Scientist: How does a nanobody hold a surface where greasy side chains sit among charges of both signs? The target is a plasmid pRiA4b Orf3-like domain-containing protein from Streptosporangiaceae.

Its sequence: MDTIHQLKVSLRGVQPVVWRRVHVASTANLWELHCIIQAAMGWENIHLHVFVKDWIEYGDNAKSGYDVTLARLLPKAGARLAYRYDFGDRWDHDIEVEKIHRPAKNVAYPRCSAGGRACPPEDSGGRALSGSAACP

The starting nanobody: QVQLQESGGGLVQPGGSLRLSCTASESLDNILRVGWYRQISGKERELVARINLITDRTDYSDSVKGRFTITRDNTKNTVYLQMNSLKRGDTAVYYCNAVELSRAGITDIWGQGTQVTVSS

Folding the sequences together gives this model.
């Protein structure tokens, strides 16, 4: 693992905006990314999900996300990926690659480094995530 | 099971307009994308227009760009194809296709087809 994808994950259509900045190994696959987003948003992975890139859907009962990595799918800053969780409530997210960087010394990955509406920075002593602003 | 009901086909003069409707029997929540296809007599079914219901991205065949517009209305569980500046070459049976995600996997769902005839 040589690089880290820094991703901004924003809930679409929610005001004020709920977002998280996550740092994920570039070798991670889409299922791993799904689990990271679930943790960052404080969700329990109890609904169907799908990622969409261009005209291809990956995820639950779609094309397998195990076989595609962030490095292959999102190869440079500015690349975008759509993510839907819960087809009844339709929590849609916009994911954008902010940068691809080298791992920082003595930092564990994956990690959530920032967020709007209650994702504390990882080094803040673990304030509880407030998922209530946008989560069911 | 989601079922699709198409409407809006018919006979129209060249240069005229029609709007096709594709109404789903249930909410569009589980539908990933919807496409309009057409089958010109003696040819294979071909894509005309499609919309991804997660990203709202649309795509059109070259033969209809600038003349046809695909839109959706979630409150009516309906996807529309607005067809303007119709030509005799647009005569075909038009089919709505929805790609549904369910516990059983991805399933293509097709409507019965509606005839569009462009004739003077």
């Amino acid at each position: 693992m040589d690089t880290i994808h820094q991703l901004k994950v924003s809930l679409r259509g929610v005001q004020p905006v709920v977002w998280r900045r996550v740092h994920v190994a570039s070798t991670a696959n889409l299922w791993e990314l799904h689990c990271i987003i679930q943790a960052a948003m404080g969700w329990e992975n109890i609904h169907l999900h799908v990622f969409v890139k261009d005209w291809i859907e990956y995820g639950d009962n779609a094309k397998s996300g195990y076989d595609v990595t962030l490095a292959r799918l999102l190869p440079k800053a500015g690349a975008r990926l759509a993510y839907r969780y819960d087809f009844g409530d339709r929590w849609d997210h916009d994911i954008e690659v902010e940068k691809i960087h080298r791992p920082a010394k003595n930092v564990a990955y994956p990690r959530c480094s920032a967020g709007g509406r209650a994702c504390p920075p990882e080094d803040s002593g673990g304030r509880a995530l407030s998922g209530s602003a946008a989560c069911p | 099971q989601v079922q699709l009901q198409e409407s809006g086909g018919g006979l129209v003069q060249p240069g005229g307009s029609l709007r096709l409707s594709c109404t789903a029997s249930e909410s569009l929540d589980n539908i990933l994308r919807v496409g309009w296809y057409r089958q010109i007599s003696g040819k294979e079914r071909e894509l005309v227009a499609r919309i991804n219901l997660i990203t709202d991205r649309t795509d059109y065949s070259d033969s209809v760009k600038g003349r046809f517009t695909i839109t959706r209305d979630n409150t009516k569980n309906t996807v529309y194809l607005q067809m303007n500046s119709l030509k005799r070459g647009d005569t075909a049976v038009y089919y709505c296709n929805a790609v549904e995600l369910s516990r059983a996997g991805i399933t293509d769902i097709w409507g019965q087809g509606t005839q569009v005839t462009v004739s003077s």

Colleague: By matching both shape and charge. However plausible, the structures and binding effects here are predictions, with nothing measured. Each nanobody mutant is built on, and compared with, the best design so far, and only improvements carry forward.

Scientist: Which way does affinity move with I54E+D59I+R103N?

Colleague: Sharply downward, in the prediction. In CDR2, I54 lies against target V52 and R84, and D59 against target W55; in CDR3, R103's backbone hydrogen-bonds to target N61. The mutant has no reliable pose, so contacts cannot assign blame.

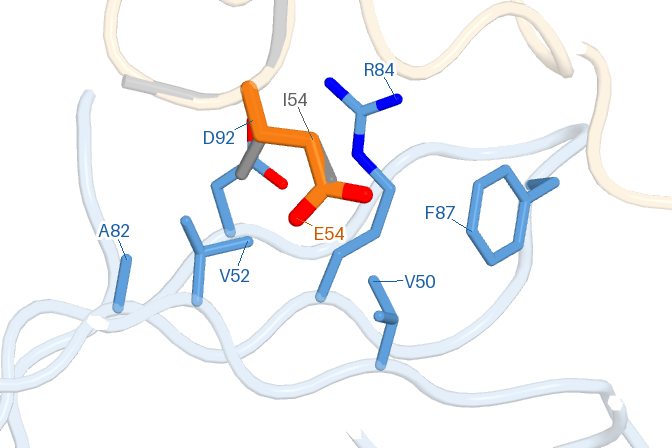
I54E overlaid on the earlier pose near target V52 and R84, with the old side chain gray, the new orange and target residues blue. These views use one predicted model apiece and draw its polar contacts as dashes; a bond that most other predictions lack is treated as absent in the text.

Scientist: Would I54D+R103Y hurt the binder's grip?

Colleague: No, predicted binding holds steady. The aspartate trades packing and a backbone bond for a salt bridge with target R84, while the tyrosine loses the bond to target N61. The pose shifts, and gains may offset losses.

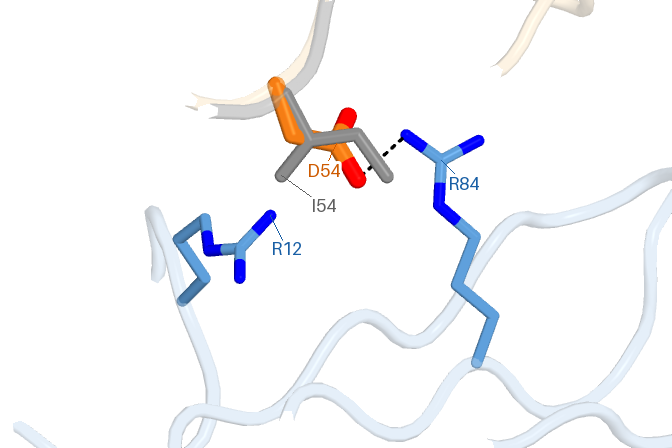
I54D near target R12 and R84, with the old binder overlaid on the new pose.

Scientist: Would I106R help or hurt?

Colleague: It helps predicted binding and carries forward. This CDR3 isoleucine rests on target A62; arginine instead lies against target N61 and forms a salt bridge with target E57. That charge pairing probably outweighs some packing lost elsewhere.

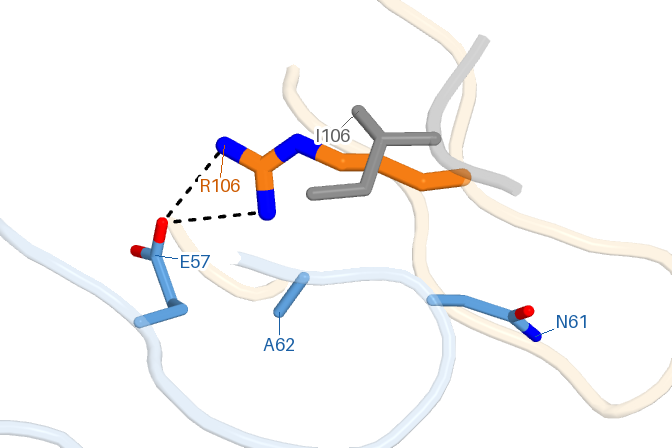
I106R with target E57, N61 and A62.

Scientist: Where does affinity go with I54V+R57E?

Colleague: Upward, as computed, so both stay. Valine keeps the contacts with target R12 and R84 and regains target V52. Binder position 57, also in CDR2, gives up its salt bridge to target D54 but still touches target W55. The smaller valine may seat the loop better, though neither mutation is isolated.

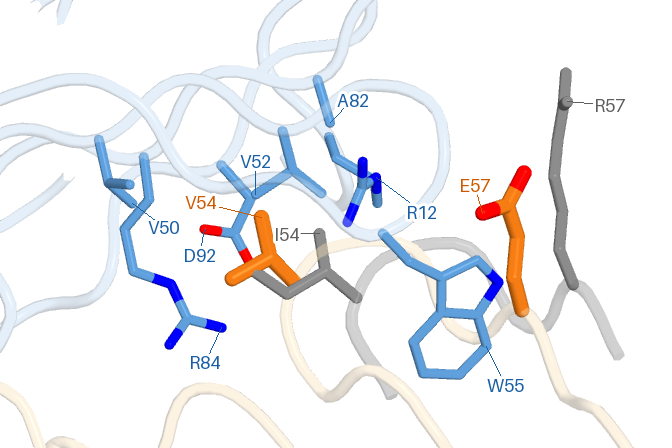
I54V+R57E with target R12, V52, W55 and R84.

Scientist: Would D29K+L101I+S102Y weaken the grip?

Colleague: Yes, predicted binding weakens. In CDR1, D29 forms a salt bridge with target R90; lysine breaks it and puts a positive side chain against that arginine. This is a plausible cause, since both CDR3 substitutions keep their contacts.

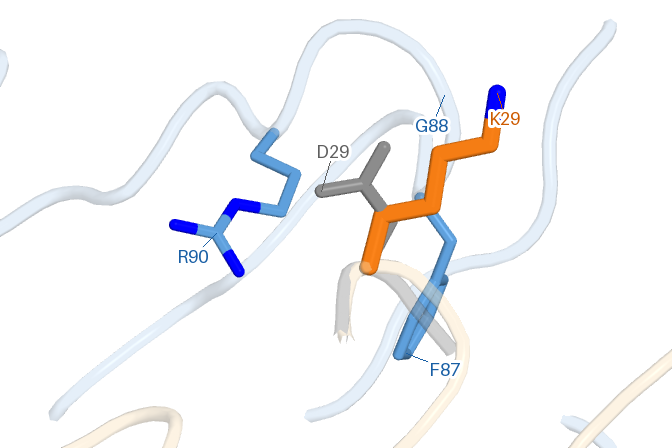
D29K with target F87, G88 and R90.

Scientist: Does D29N help or hurt?

Colleague: Neither, really, in the model. The salt bridge goes, but neutral asparagine hydrogen-bonds to target R90 and the backbone of target G88, and its own backbone bonds to target R84. These apparently compensate.

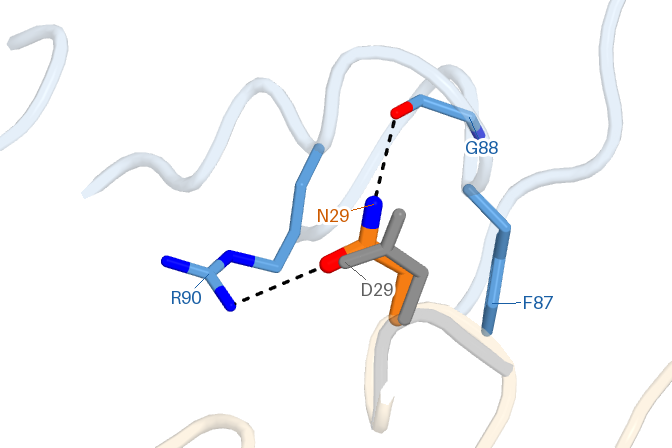
D29N beside target G88 and R90.

Scientist: Which direction does affinity take with L53R+E57A+R106T?

Colleague: Steeply downward, by prediction. Threonine touches target A62 but loses the salt bridge to target E57, and the new CDR2 arginine sits near target R90, a like charge. Alanine still contacts target W55. Lost attraction and added repulsion could both contribute.

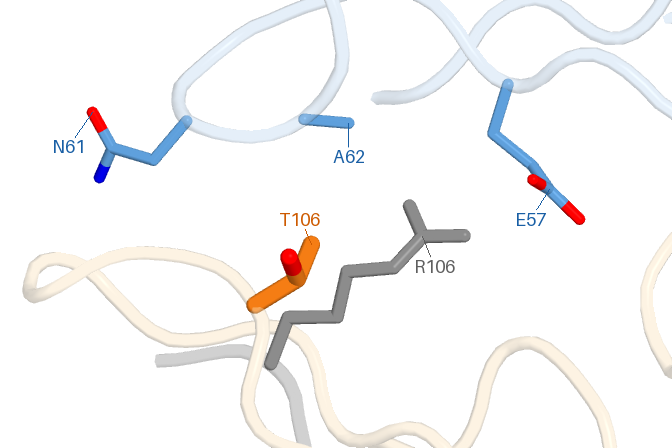
R106T with target E57, N61 and A62.

Scientist: Would N52Q loosen the binder's hold?

Colleague: No, it improves predicted binding and is kept. In CDR2, asparagine only leans on target W55. Glutamine, one methylene longer, also reaches target V52 and hydrogen-bonds to target E57, which seems to suit this partly greasy, partly charged patch.

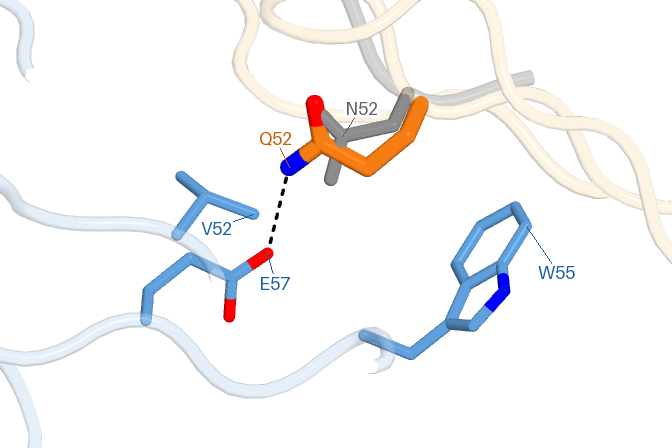
N52Q with target V52, W55 and E57.

Scientist: Would I51R+G105P help or hurt the interaction?

Colleague: Hurt, the prediction says. CDR2 position 51 only grazes target W55 either way, and proline in CDR3 loses a faint contact with target N61. Binder R106 also loses its salt bridge to target E57, perhaps because the neighboring proline constrains the loop.

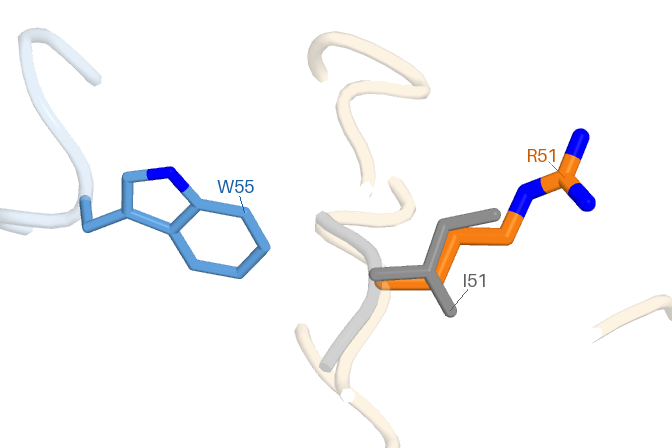
I51R with target W55.

Scientist: How does affinity move with D29N on this newer design?

Colleague: It stays put, as modelled. Hydrogen bonds to target G88 and R90 again replace the salt bridge, apparently an even exchange. The best design so far keeps its aspartate.

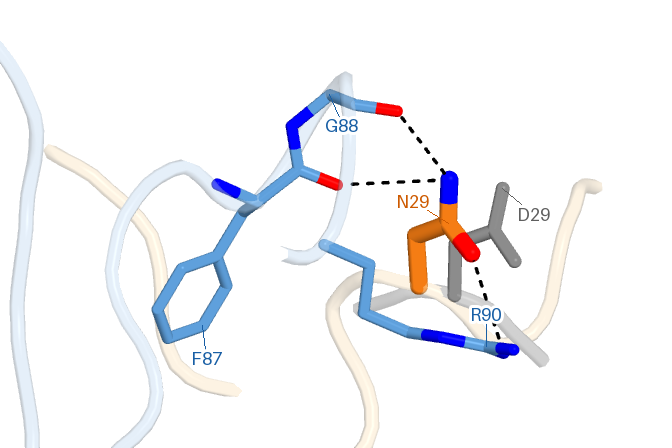
D29N with target F87, G88 and R90.

Scientist: Would R50K+S102I hurt the grip?

Colleague: No, binding is expected to hold steady. Lysine in CDR2 rests on target W55 as arginine does. Binder position 102 bonds to target N61 through its backbone, which isoleucine can also supply.

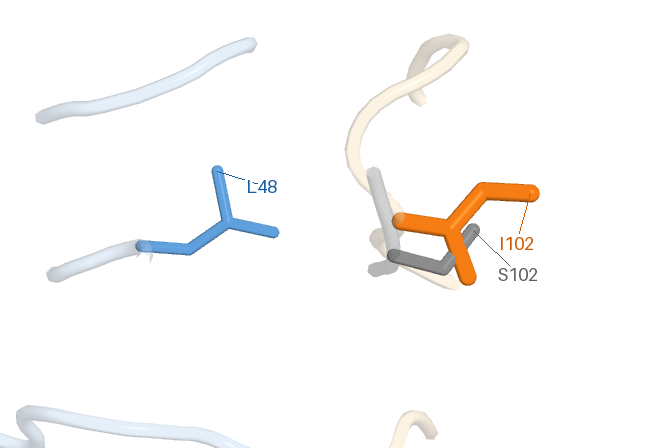
S102I with target L48.

Scientist: Is D29E+Q52G+E57W a help or a hindrance?

Colleague: A large hindrance to predicted binding. Glycine removes the side chain that meets target V52, W55 and E57, tryptophan adds bulk where the binder faces target W55, and glutamate lengthens the partner of target R90. With no trustworthy pose, the cause remains open.

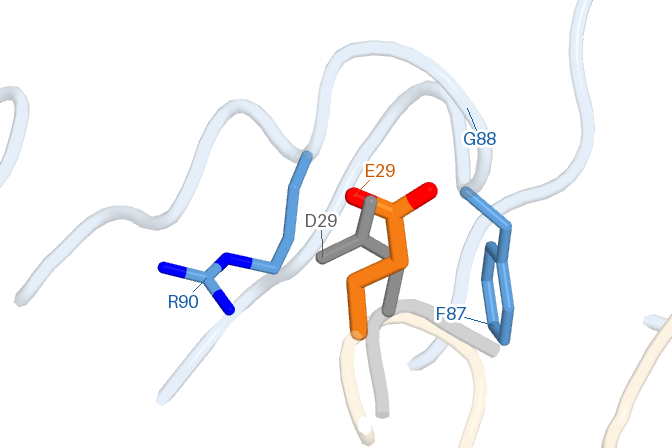
D29E with target F87, G88 and R90.

Scientist: Which way does V54H+D59V send affinity?

Colleague: Far downward in the model, with no dependable pose. Histidine may fit poorly where valine meets target V52 and R84. But binder D59, beside target W55, also turns hydrophobic, as in the first mutant, so either change could be responsible.

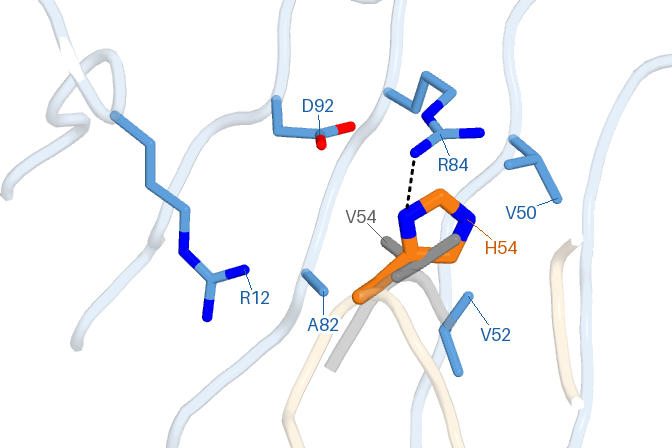
V54H with target R12, V52 and R84.

Scientist: Would R33K+T58W+S102T weaken the hold?

Colleague: No, computed binding is about the same. Lysine in CDR1 preserves the salt bridge to target E57, and threonine the backbone bond to target N61. CDR2 position 58 hardly reaches target W55, even as tryptophan.

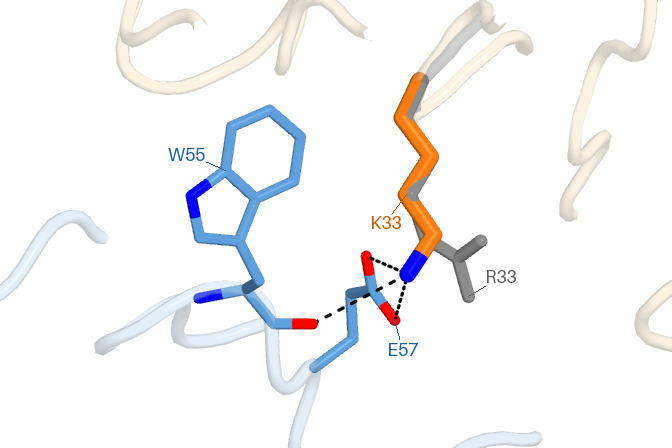
R33K with target W55 and E57.

Scientist: Would D29N+S102T+R106K help or hurt?

Colleague: Help, by prediction, and all three carry forward. Asparagine swaps the salt bridge with target R90 for a hydrogen bond, threonine keeps the bond to target N61, and lysine still pairs with target E57. Binder R103 gains a backbone bond to target N61, but it does so in R50K+S102I without benefit. The contacts don't clearly explain the gain, and R106K is never tried alone.

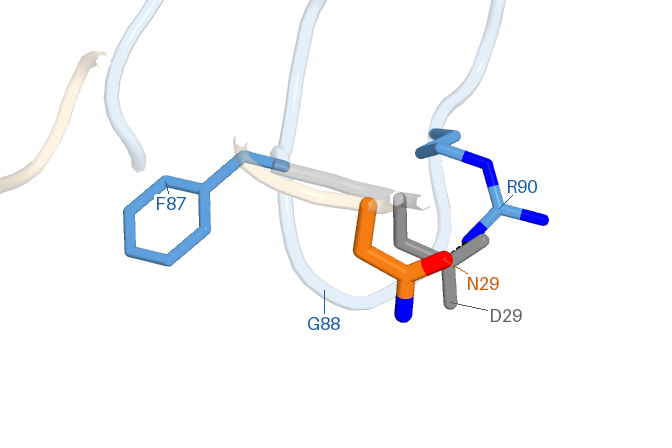
D29N near target F87, G88 and R90.

Scientist: Where does affinity move with N30D+L101P+T102I?

Colleague: Downward, as predicted. CDR1 position 30 stays marginal and isoleucine keeps the backbone bond, but proline touches target F87 where leucine touches target N61. Binder R103 loses its hydrogen bonds to target I46 and N61, suggesting that proline distorts CDR3.

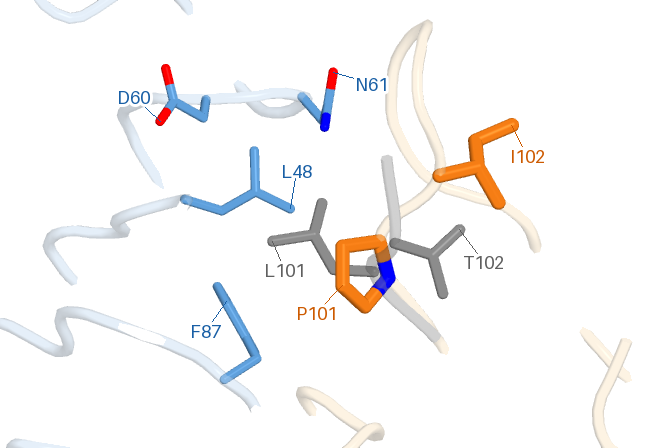
L101P+T102I with target L48, D60, N61 and F87.

Scientist: Would G105A hurt the grip?

Colleague: No, modelled binding holds steady. Alanine, like glycine, only brushes target N61, so the added methyl seems to matter little.

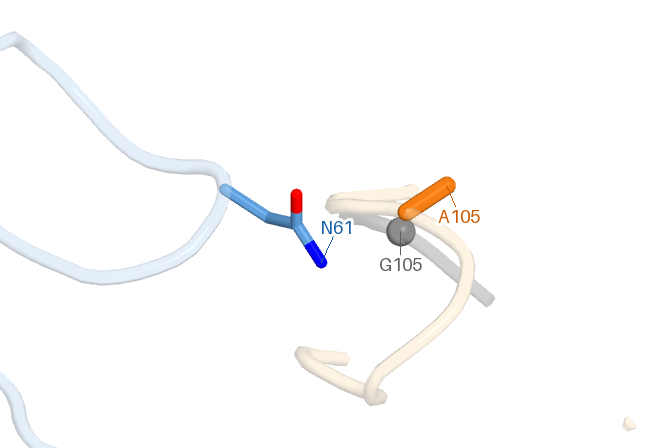
G105A with target N61.

Scientist: Does V54L+T102Y help or hurt?

Colleague: It hurts predicted binding badly. Leucine keeps valine's contacts and adds target A82 and D92, while tyrosine retains the backbone bond to target N61. However, binder E57 now sits near target D54, another acid, and binder R33 loses packing against target E57. Leucine may crowd the site and displace CDR2, though tyrosine at 102 also appears in an earlier weakened mutant.

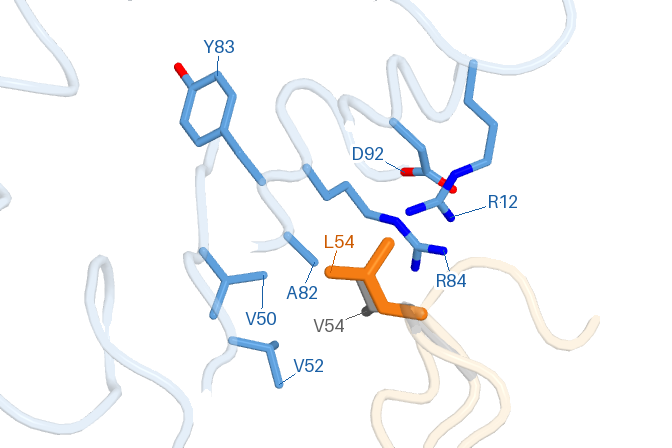
V54L with target V52, A82, R84 and D92.

Scientist: Which design comes out best overall?

Colleague: The one carrying D29N+N52Q+I54V+R57E+S102T+I106K. Its predicted binding is far better than the starting nanobody's, and its interface is modelled with confidence.

Its sequence: QVQLQESGGGLVQPGGSLRLSCTASESLNNILRVGWYRQISGKERELVARIQLVTDETDYSDSVKGRFTITRDNTKNTVYLQMNSLKRGDTAVYYCNAVELTRAGKTDIWGQGTQVTVSS

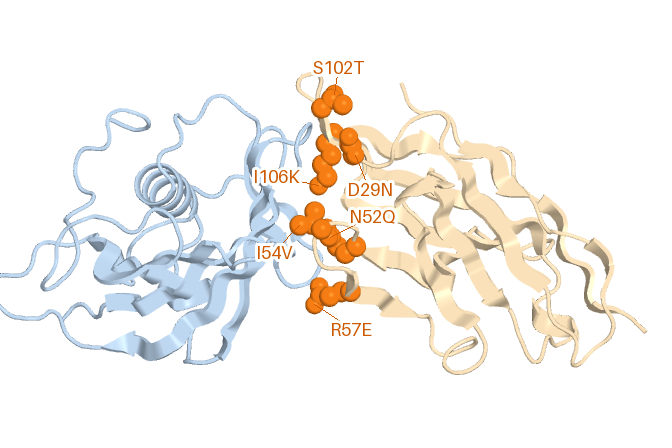
The final complex, with the target pale blue, the binder pale orange and side chains that differ from the start as orange spheres.

Scientist: So what does this target want from a binder?

Colleague: The predictions favor surrounding target E57 with positive side chains at binder positions 33 and 106, plus a glutamine at 52 that also reaches target V52 and W55. Binder positions 50, 57 and 59 help cover that tryptophan. They favor compact valine at 54, against target V52 and R84, and aspartate or asparagine at 29, facing target R90. CDR3 holds target N61 through leucine at 101 and the backbones of 102 and 103, with serine, threonine or isoleucine tolerated at 102.

The cautions are less certain, since they come from combined mutations. The predictions disfavor positive charge near target R90, proline in CDR3, and stripping away the side chains that meet target E57. On the binder, they also argue against leucine, histidine or glutamate at 54, hydrophobic replacements at 59, and tyrosine at 102.